Researcher: The target is the Ig-like V-type domain of zebrafish Nectin 1b: GDTVELKCLFINGKPPVKISQVTWQKLINGTKQNVAIANPALGVSVLTPFKDRVSFKHPAVRQRTPSSLEDTTIVFSSLRLSDEAAYICEYTTFPAGNRENMVNLT

The starting binder is a nanobody: EVQLVESGGGLVQPGRSLTLSCAASGSTDIYYEDGWYRQAPGKQRELVAAKLDTSIYYADSVKGRFTISRDNAKNSIYLQMNSLRPEDTALYYCARRLLLAPIETYWGQGTQVTVSS

Here is the predicted structure of the unmutated complex.
Amino acid sequence: GDTVELKCLFINGKPPVKISQVTWQKLINGTKQNVAIANPALGVSVLTPFKDRVSFKHPAVRQRTPSSLEDTTIVFSSLRLSDEAAYICEYTTFPAGNRENMVNLT
Amino acid sequence: EVQLVESGGGLVQPGRSLTLSCAASGSTDIYYEDGWYRQAPGKQRELVAAKLDTSIYYADSVKGRFTISRDNAKNSIYLQMNSLRPEDTALYYCARRLLLAPIETYWGQGTQVTVSS
């Protein structure tokens, strides 16, 4: 089956900031649909309808360490035509901050 | 829906102390960042202190003088402000940032702190 990676890399600055959550979202007609969430306190979650088809590439994301969230690349394992969209990976940082990257799946 | 209500502001002399309180209601989330911000006239709002789980942040201008704390049983956030200076004069706001997607930030209406002779 078709497999694709949506890459998202957080390049930390000096001084480094703490990543408190990473959220992957699909854009559908200007609306955001949650795909996957990685949180060092709560673990990882992949949401319906992506649950059996999307995973985080790096197993370290599941280890709940702060550095494990710098690369939150996700993998689609059974690609569908309906998956073609823009996707956002949003890094929530502490204290108070967000950073977004957009990745197209075509 | 989260509602935040600040209290404890007032007029105090330099060198004195105040405790700000923020009563939160309506939150069912277990993962959120609480913060205290301040805005002086003609200035941008600035983050003073923040707390997320065991992580705590203080702005350099208040380190060693201010302490953020949380009472989970009362669903309340506090800012202990010691050794107050005239430059601490500002409208102080508490904020709660719910970190489950979508991210939502809730703000109080603010409480005025004035430090003056």
């Amino acid at each position: 089956g078709d497999t694709v990676e949506l890459k998202c890399l957080f390049i930390n600055g000096k001084p480094p900031v703490k990543i408190s959550q990473v959220t992957w979202q699909k854009l559908i007609n200007g609306t955001k649909q949650n795909v996957a969430i990685a949180n060092p306190a709560l673990g990882v979650s992949v949401l319906t309808p992506f649950k059996d088809r999307v995973s985080f590439k790096h197993p370290a994301v599941r280890q709940r360490t702060p550095s494990s969230l710098e690369d939150t690349t996700i993998v689609f394992s059974s690609l569908r035509l309906s998956d073609e969209a823009a996707y956002i990976c949003e890094y929530t940082t502490f204290p108070a901050g967000n950073r977004e990257n957009m990745v197209n799946l075509t | 829906e989260v509602q935040l209500v600040e209290s404890g502001g007032g007029l105090v002399q330099p060198g004195r102390s105040l405790t700000l309180s923020c009563a939160a209601s309506g939150s069912t989330d277990i993962y959120y960042e609480d913060g205290w911000y301040r805005q002086a006239p003609g200035k941008q709002r600035e983050l003073v202190a923040a707390k997320l789980d065991t992580s705590i942040y203080y702005a350099d201008s208040v380190k060693g003088r201010f302490t953020i704390s949380r009472d989970n049983a009362k669903n309340s956030i506090y800012l202990q402000m010691n050794s107050l200076r005239p430059e601490d004069t500002a409208l102080y706001y508490c904020a709660r940032r719910l970190l489950l997607a979508p991210i939502e930030t809730y703000w109080g209406q603010g409480t005025q702190v004035t430090v003056s002779s």

How does it sit on the target?

Modeller: The structures and binding changes discussed here are all predicted, and none is measured. Numbering runs sequentially along each chain, without an antibody scheme.

The binder's Glu33 in CDR1 and Ala50, Leu52, Ser55 and Tyr57 in CDR2 surround target Phe94, while Tyr57 and framework Leu47 meet target Pro95. In CDR3, Arg97 hydrogen-bonds to the nearby target backbone, and Leu99, Ala101 and Ile103 reach target Gln21, Thr23 and Thr92, respectively. Binder Ile30, Tyr31 and Leu100 lie against target Leu42.

Researcher: Binder Ser55 hydrogen-bonds to target Lys18 and touches Phe94. What does Ser55Ile do?

Modeller: It is predicted to bind worse. Isoleucine lacks the hydroxyl for that bond, but the variant cannot be placed reliably, so the cause is uncertain.

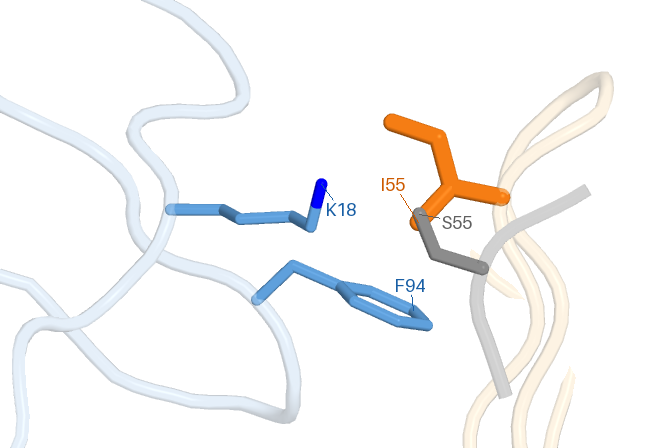
Ser55Ile, with the old side chain in gray, the new one in orange, and target Lys18 and Phe94 in blue. Dashes in these pictures mark polar contacts in a single prediction; the text follows the consensus of the predictions, so the two can differ.

Researcher: What about Leu99Phe? The leucine's backbone hydrogen-bonds to target Gln21.

Modeller: Predicted affinity increases, and this becomes the parent sequence, on which further edits are made. Phe99 rests against target Ser20, Gln21 and Thr92. Its broad ring probably covers these strands well enough to outweigh losing that bond and one from binder Tyr31 to the target's Ser20 backbone.

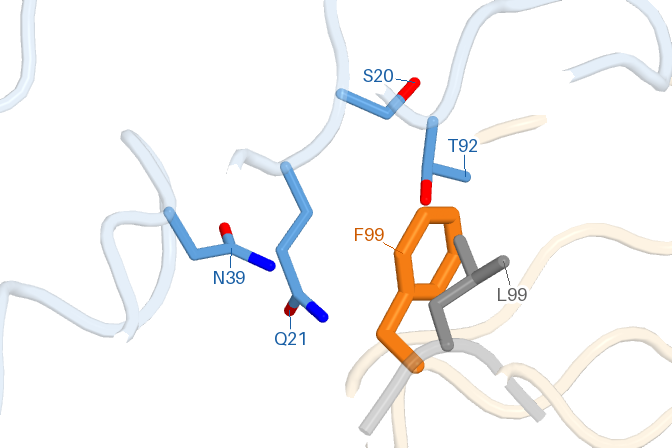
Leu99Phe beside target Ser20, Gln21, Asn39 and Thr92.

Researcher: And Arg97Gln+Ile103Trp? Arg97 bonds to the backbone of target Thr93 and Gly97 and touches Ala96, while Ile103 meets target Thr92.

Modeller: That variant ranks far lower, with no dependable binding arrangement. Lost backbone bonds or an oversized tryptophan could be responsible, but the effects cannot be separated.

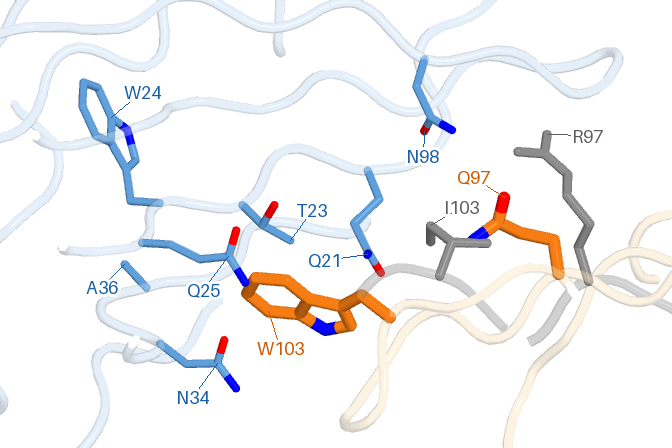
Arg97Gln+Ile103Trp with target residues including Gln21, Thr23 and Asn34.

Researcher: How does Ile30Thr+Leu52Asp fare? In the parent sequence, Ile30 has no lasting contact and Leu52 leans on target Phe94.

Modeller: The pair is expected to enhance affinity, and both edits are kept. Asp52 still touches Phe94 and adds a salt bridge to target Lys18, while Thr30 grazes target Leu42. Binder Glu33 switches its hydrogen bond from target Ala96 to Ser20, and Arg97 loses its bond to target Gly97. The charge pairing is a plausible reason, though this variant does not isolate it.

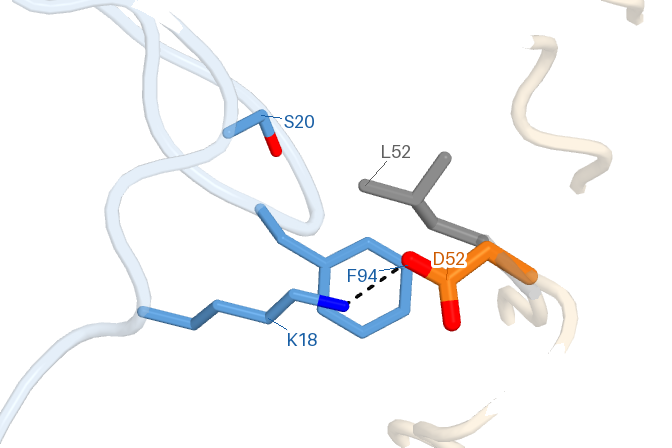
Leu52Asp near target Lys18, Ser20 and Phe94.

Researcher: Lys51Ile+Asp52Leu replaces that aspartate and a lysine that only brushes target Phe94. What happens?

Modeller: Predicted affinity decreases. Ile51 remains marginal, and Leu52 touches Phe94 without the salt bridge. Binder Glu33 and Arg97 recover their earlier bonds, and Leu100 gains a backbone bond to target Gln21. These apparently fail to replace the charge pair, although Lys51Ile may contribute.

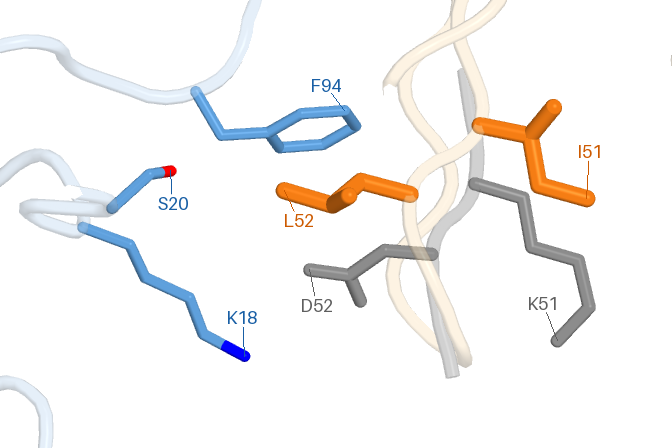
Lys51Ile+Asp52Leu with target Lys18, Ser20 and Phe94.

Researcher: What of Tyr57Gln+Arg97Asn? Tyr57 lies against target Phe94 and Pro95, and Arg97 now bonds to the backbone of target Thr93 and Pro95.

Modeller: It is computed to be strongly unfavorable, and the binder's placement is uncertain. Both edits may loosen the hold on the same target segment, but neither can be singled out.

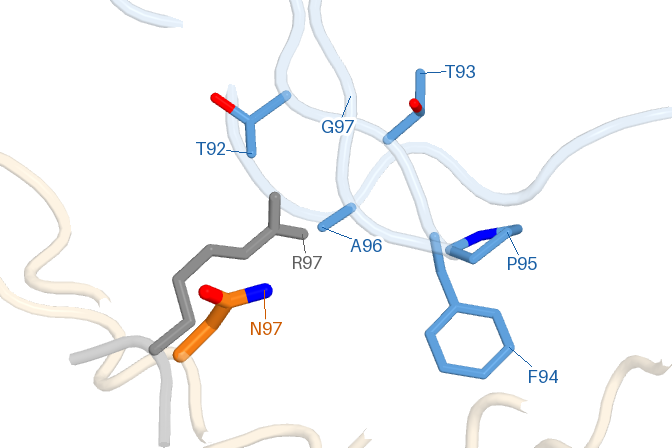
Arg97Asn beside target Thr92 through Gly97.

Researcher: Binder Thr30 just reaches target Leu42. How does Thr30Trp compare?

Modeller: It ranks lower. The tryptophan finds no persistent partner on the target, and so small a change in contacts does not explain the result.

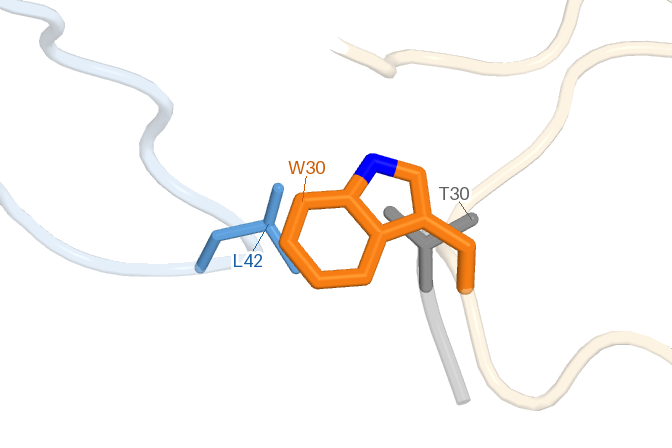
Thr30Trp with target Leu42.

Researcher: And Asp52Met, where the aspartate pairs with target Lys18 and touches Phe94?

Modeller: This variant is predicted to bind much worse. Methionine contacts target Ser20 and Phe94, and binder Glu33 trades its bond to Ser20 for one to the target's Ala96 backbone. Neutral packing seems a poor substitute for the salt bridge.

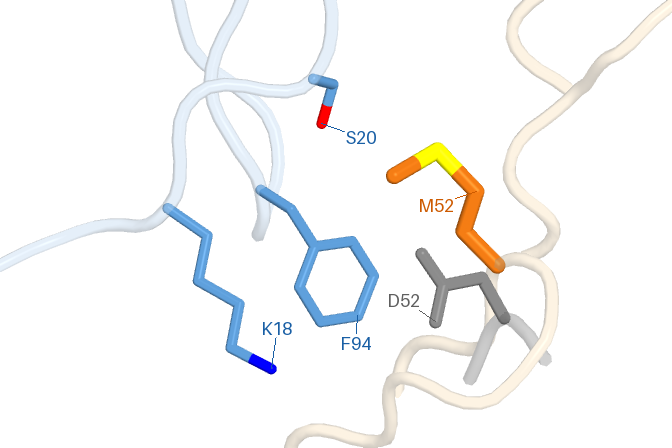
Asp52Met near target Lys18, Ser20 and Phe94.

Researcher: What does Asp52Ile do in place of the same aspartate?

Modeller: It is expected to reduce affinity. Isoleucine keeps the contact with target Phe94 but loses the bridge, and binder Glu33 switches in the same way. This supports a preference for negative charge here, though the contacts leave unclear why methionine costs more.

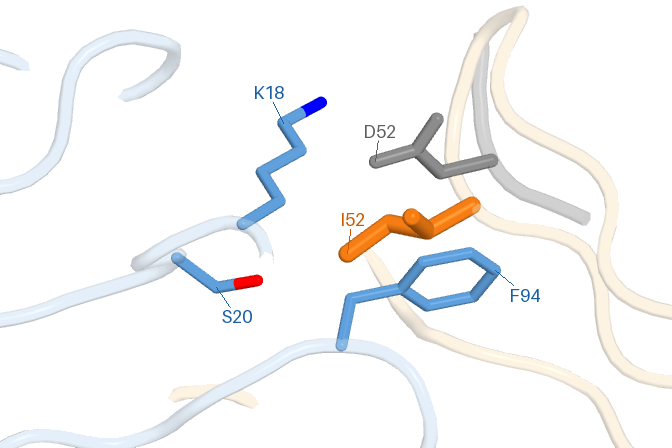
Asp52Ile alongside target Lys18, Ser20 and Phe94.

Researcher: Binder Leu100 has no consistent target contact in the parent sequence. What about Leu100Gly?

Modeller: The edit is computed to be favorable and joins the parent sequence. The Gly100 backbone hydrogen-bonds to target Gln21, and binder Ile103 now touches that glutamine too. Glycine's small size and flexibility may let CDR3 settle closer to the strand.

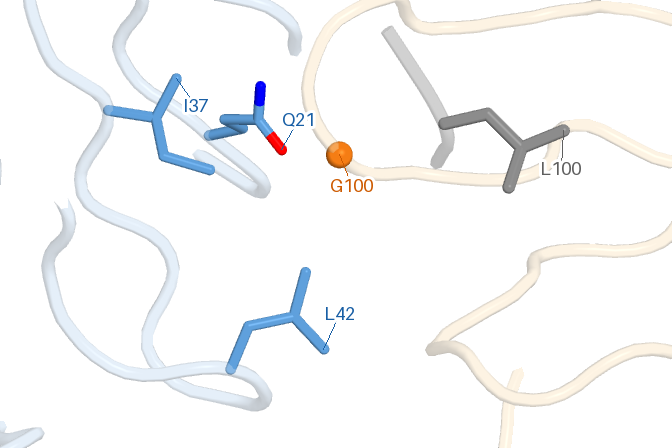
Leu100Gly with target Gln21, Ile37 and Leu42.

Researcher: Binder Glu33 bonds to target Ser20 and sits against Phe94. How does Glu33Phe fare?

Modeller: Predicted affinity decreases. The ring still meets Phe94, but the Ser20 bond disappears, as do binder Arg97's bonds to target Thr93 and Pro95. The glutamate may help hold that arginine in position.

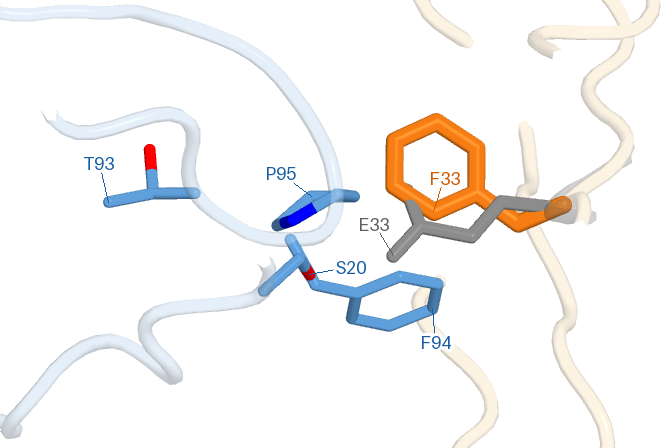
Glu33Phe near target Ser20, Thr93, Phe94 and Pro95.

Researcher: And Arg97Ser+Ala101Leu? Arg97 holds the target backbone, while Ala101 skims target Asn34, Ile37 and Leu47.

Modeller: The variant ranks far lower. Leu101 nestles against those residues and target Thr23, but Ser97 keeps no stable contact. Losing the arginine probably outweighs the added packing, whose own value remains unknown.

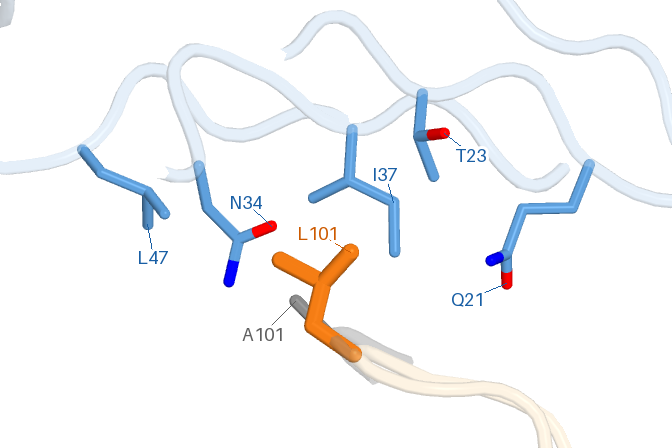
Ala101Leu among target Gln21, Thr23, Asn34, Ile37 and Leu47.

Researcher: What does Ser55Ile do in the present parent sequence? The serine still bonds to target Lys18 and touches Phe94.

Modeller: Predicted affinity is essentially unchanged, and the serine stays. Ile55 lies against both residues, and binder Tyr31 gains a hydrogen bond to Lys18. With Asp52 also available to that lysine, the serine's bond may matter less than it does in the starting design.

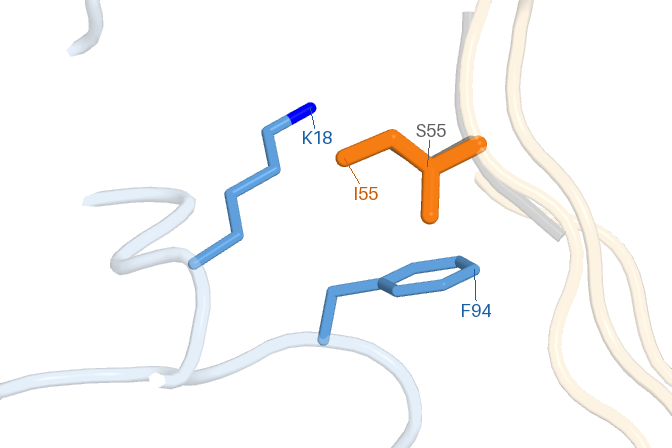
Ser55Ile beside target Lys18 and Phe94.

Researcher: How about Lys51Val+Arg97Leu? Lys51 grazes target Phe94, and Arg97 bonds to target Thr93 and Pro95.

Modeller: It is predicted to bind worse. Val51 stays peripheral, and Leu97 only brushes target Thr92 and Ala96. Binder Glu33 gives up target Ser20 to touch Pro95 and Ala96 and bond to the latter's backbone. Leucine's side chain cannot donate hydrogen bonds, a likely cause, though the edits are not separated.

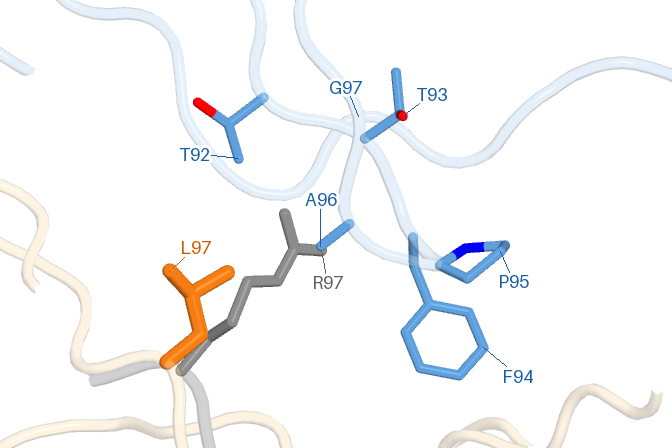
Arg97Leu with target Thr92 through Gly97.

Researcher: Tyr57His+Phe99Asn changes the ring on target Phe94 and Pro95 and the ring on target Ser20, Gln21 and Thr92. What is the result?

Modeller: Predicted affinity decreases sharply. His57 keeps the same partners, whereas Asn99 makes only faint contact with its site and target Asn39. Binder Tyr31 loses target Leu42, and Arg97 its bond to target Pro95. The contacts point toward the missing phenylalanine, but histidine may share the cost.

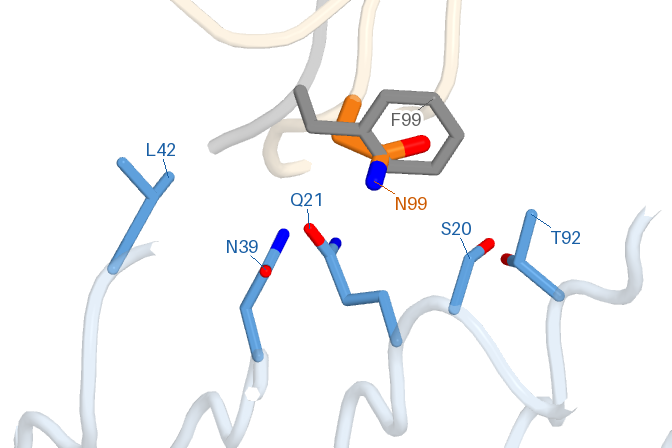
Phe99Asn near target Ser20, Gln21, Asn39, Leu42 and Thr92.

Researcher: What about Arg97Ala alone, at the arginine that bonds to target Thr93 and Pro95?

Modeller: It is expected to reduce affinity greatly. Alanine makes no sustained target contact. This isolates the arginine, whose long reach and hydrogen-bond donors likely suit the target's backbone carbonyls.

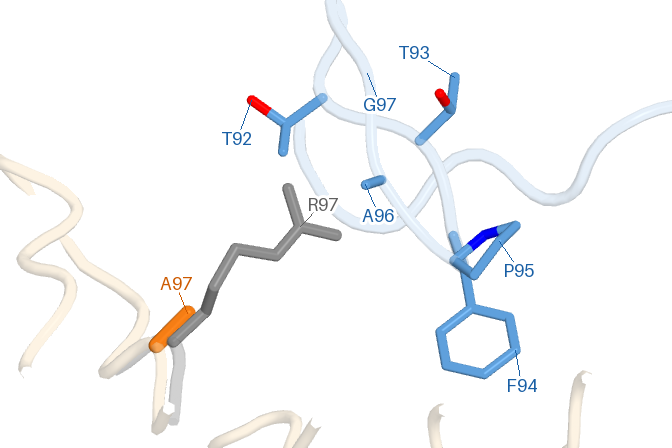
Arg97Ala alongside target Thr92 through Gly97.

Researcher: And Tyr57Thr, where the tyrosine covers target Phe94 and Pro95?

Modeller: That is computed to be unfavorable. Threonine touches both residues, so the contacts alone do not explain it. A large aromatic ring may cover them more fully.

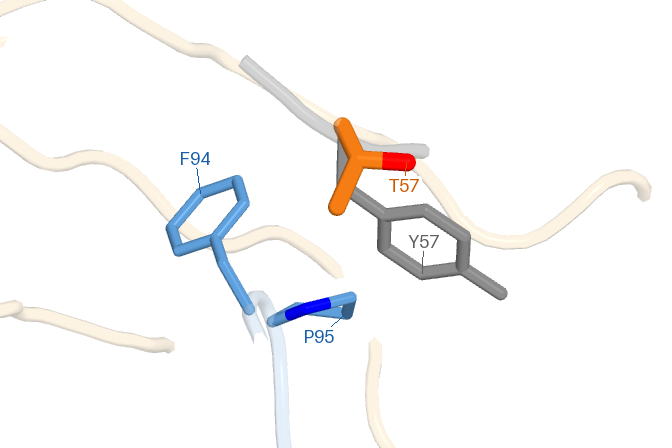
Tyr57Thr with target Phe94 and Pro95.

Researcher: Which design ranks highest overall?

Modeller: The one carrying Ile30Thr+Leu52Asp+Leu99Phe+Leu100Gly. It is predicted to bind far better than the start, and its interface is modelled with confidence. Its sequence is: EVQLVESGGGLVQPGRSLTLSCAASGSTDTYYEDGWYRQAPGKQRELVAAKDDTSIYYADSVKGRFTISRDNAKNSIYLQMNSLRPEDTALYYCARRLFGAPIETYWGQGTQVTVSS

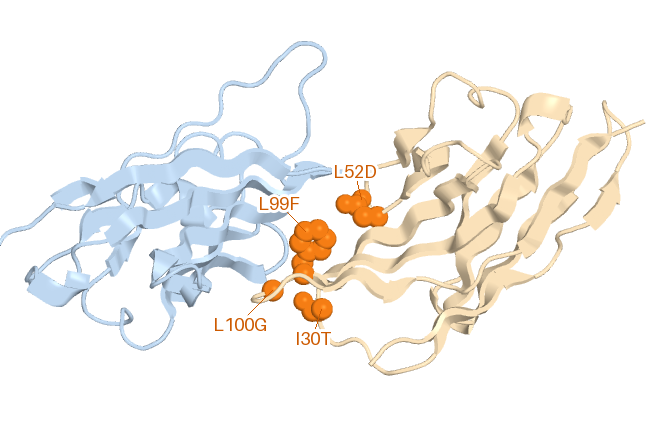
The whole final complex, with the target in pale blue, the binder in pale orange and the side chains that differ from the start as orange spheres.

Researcher: What does this target want from a binder?

Modeller: The predictions favor enclosing target Phe94 and Pro95 with a large aromatic at binder position 57, supported by the binder's Leu47 and Ala50. Around that patch they favor specific polar partners: Asp52 for target Lys18, Glu33 for target Ser20, and Arg97 for the backbone of target Thr93 and Pro95. Over the strand carrying target Gln21, they favor phenylalanine at binder position 99 followed by glycine.

They argue against hydrophobic replacements at binder positions 33 and 52, tryptophan at 30, a small side chain at 57, and replacing Arg97. Position 55 depends on context, with isoleucine tolerated in the background where target Lys18 has other partners.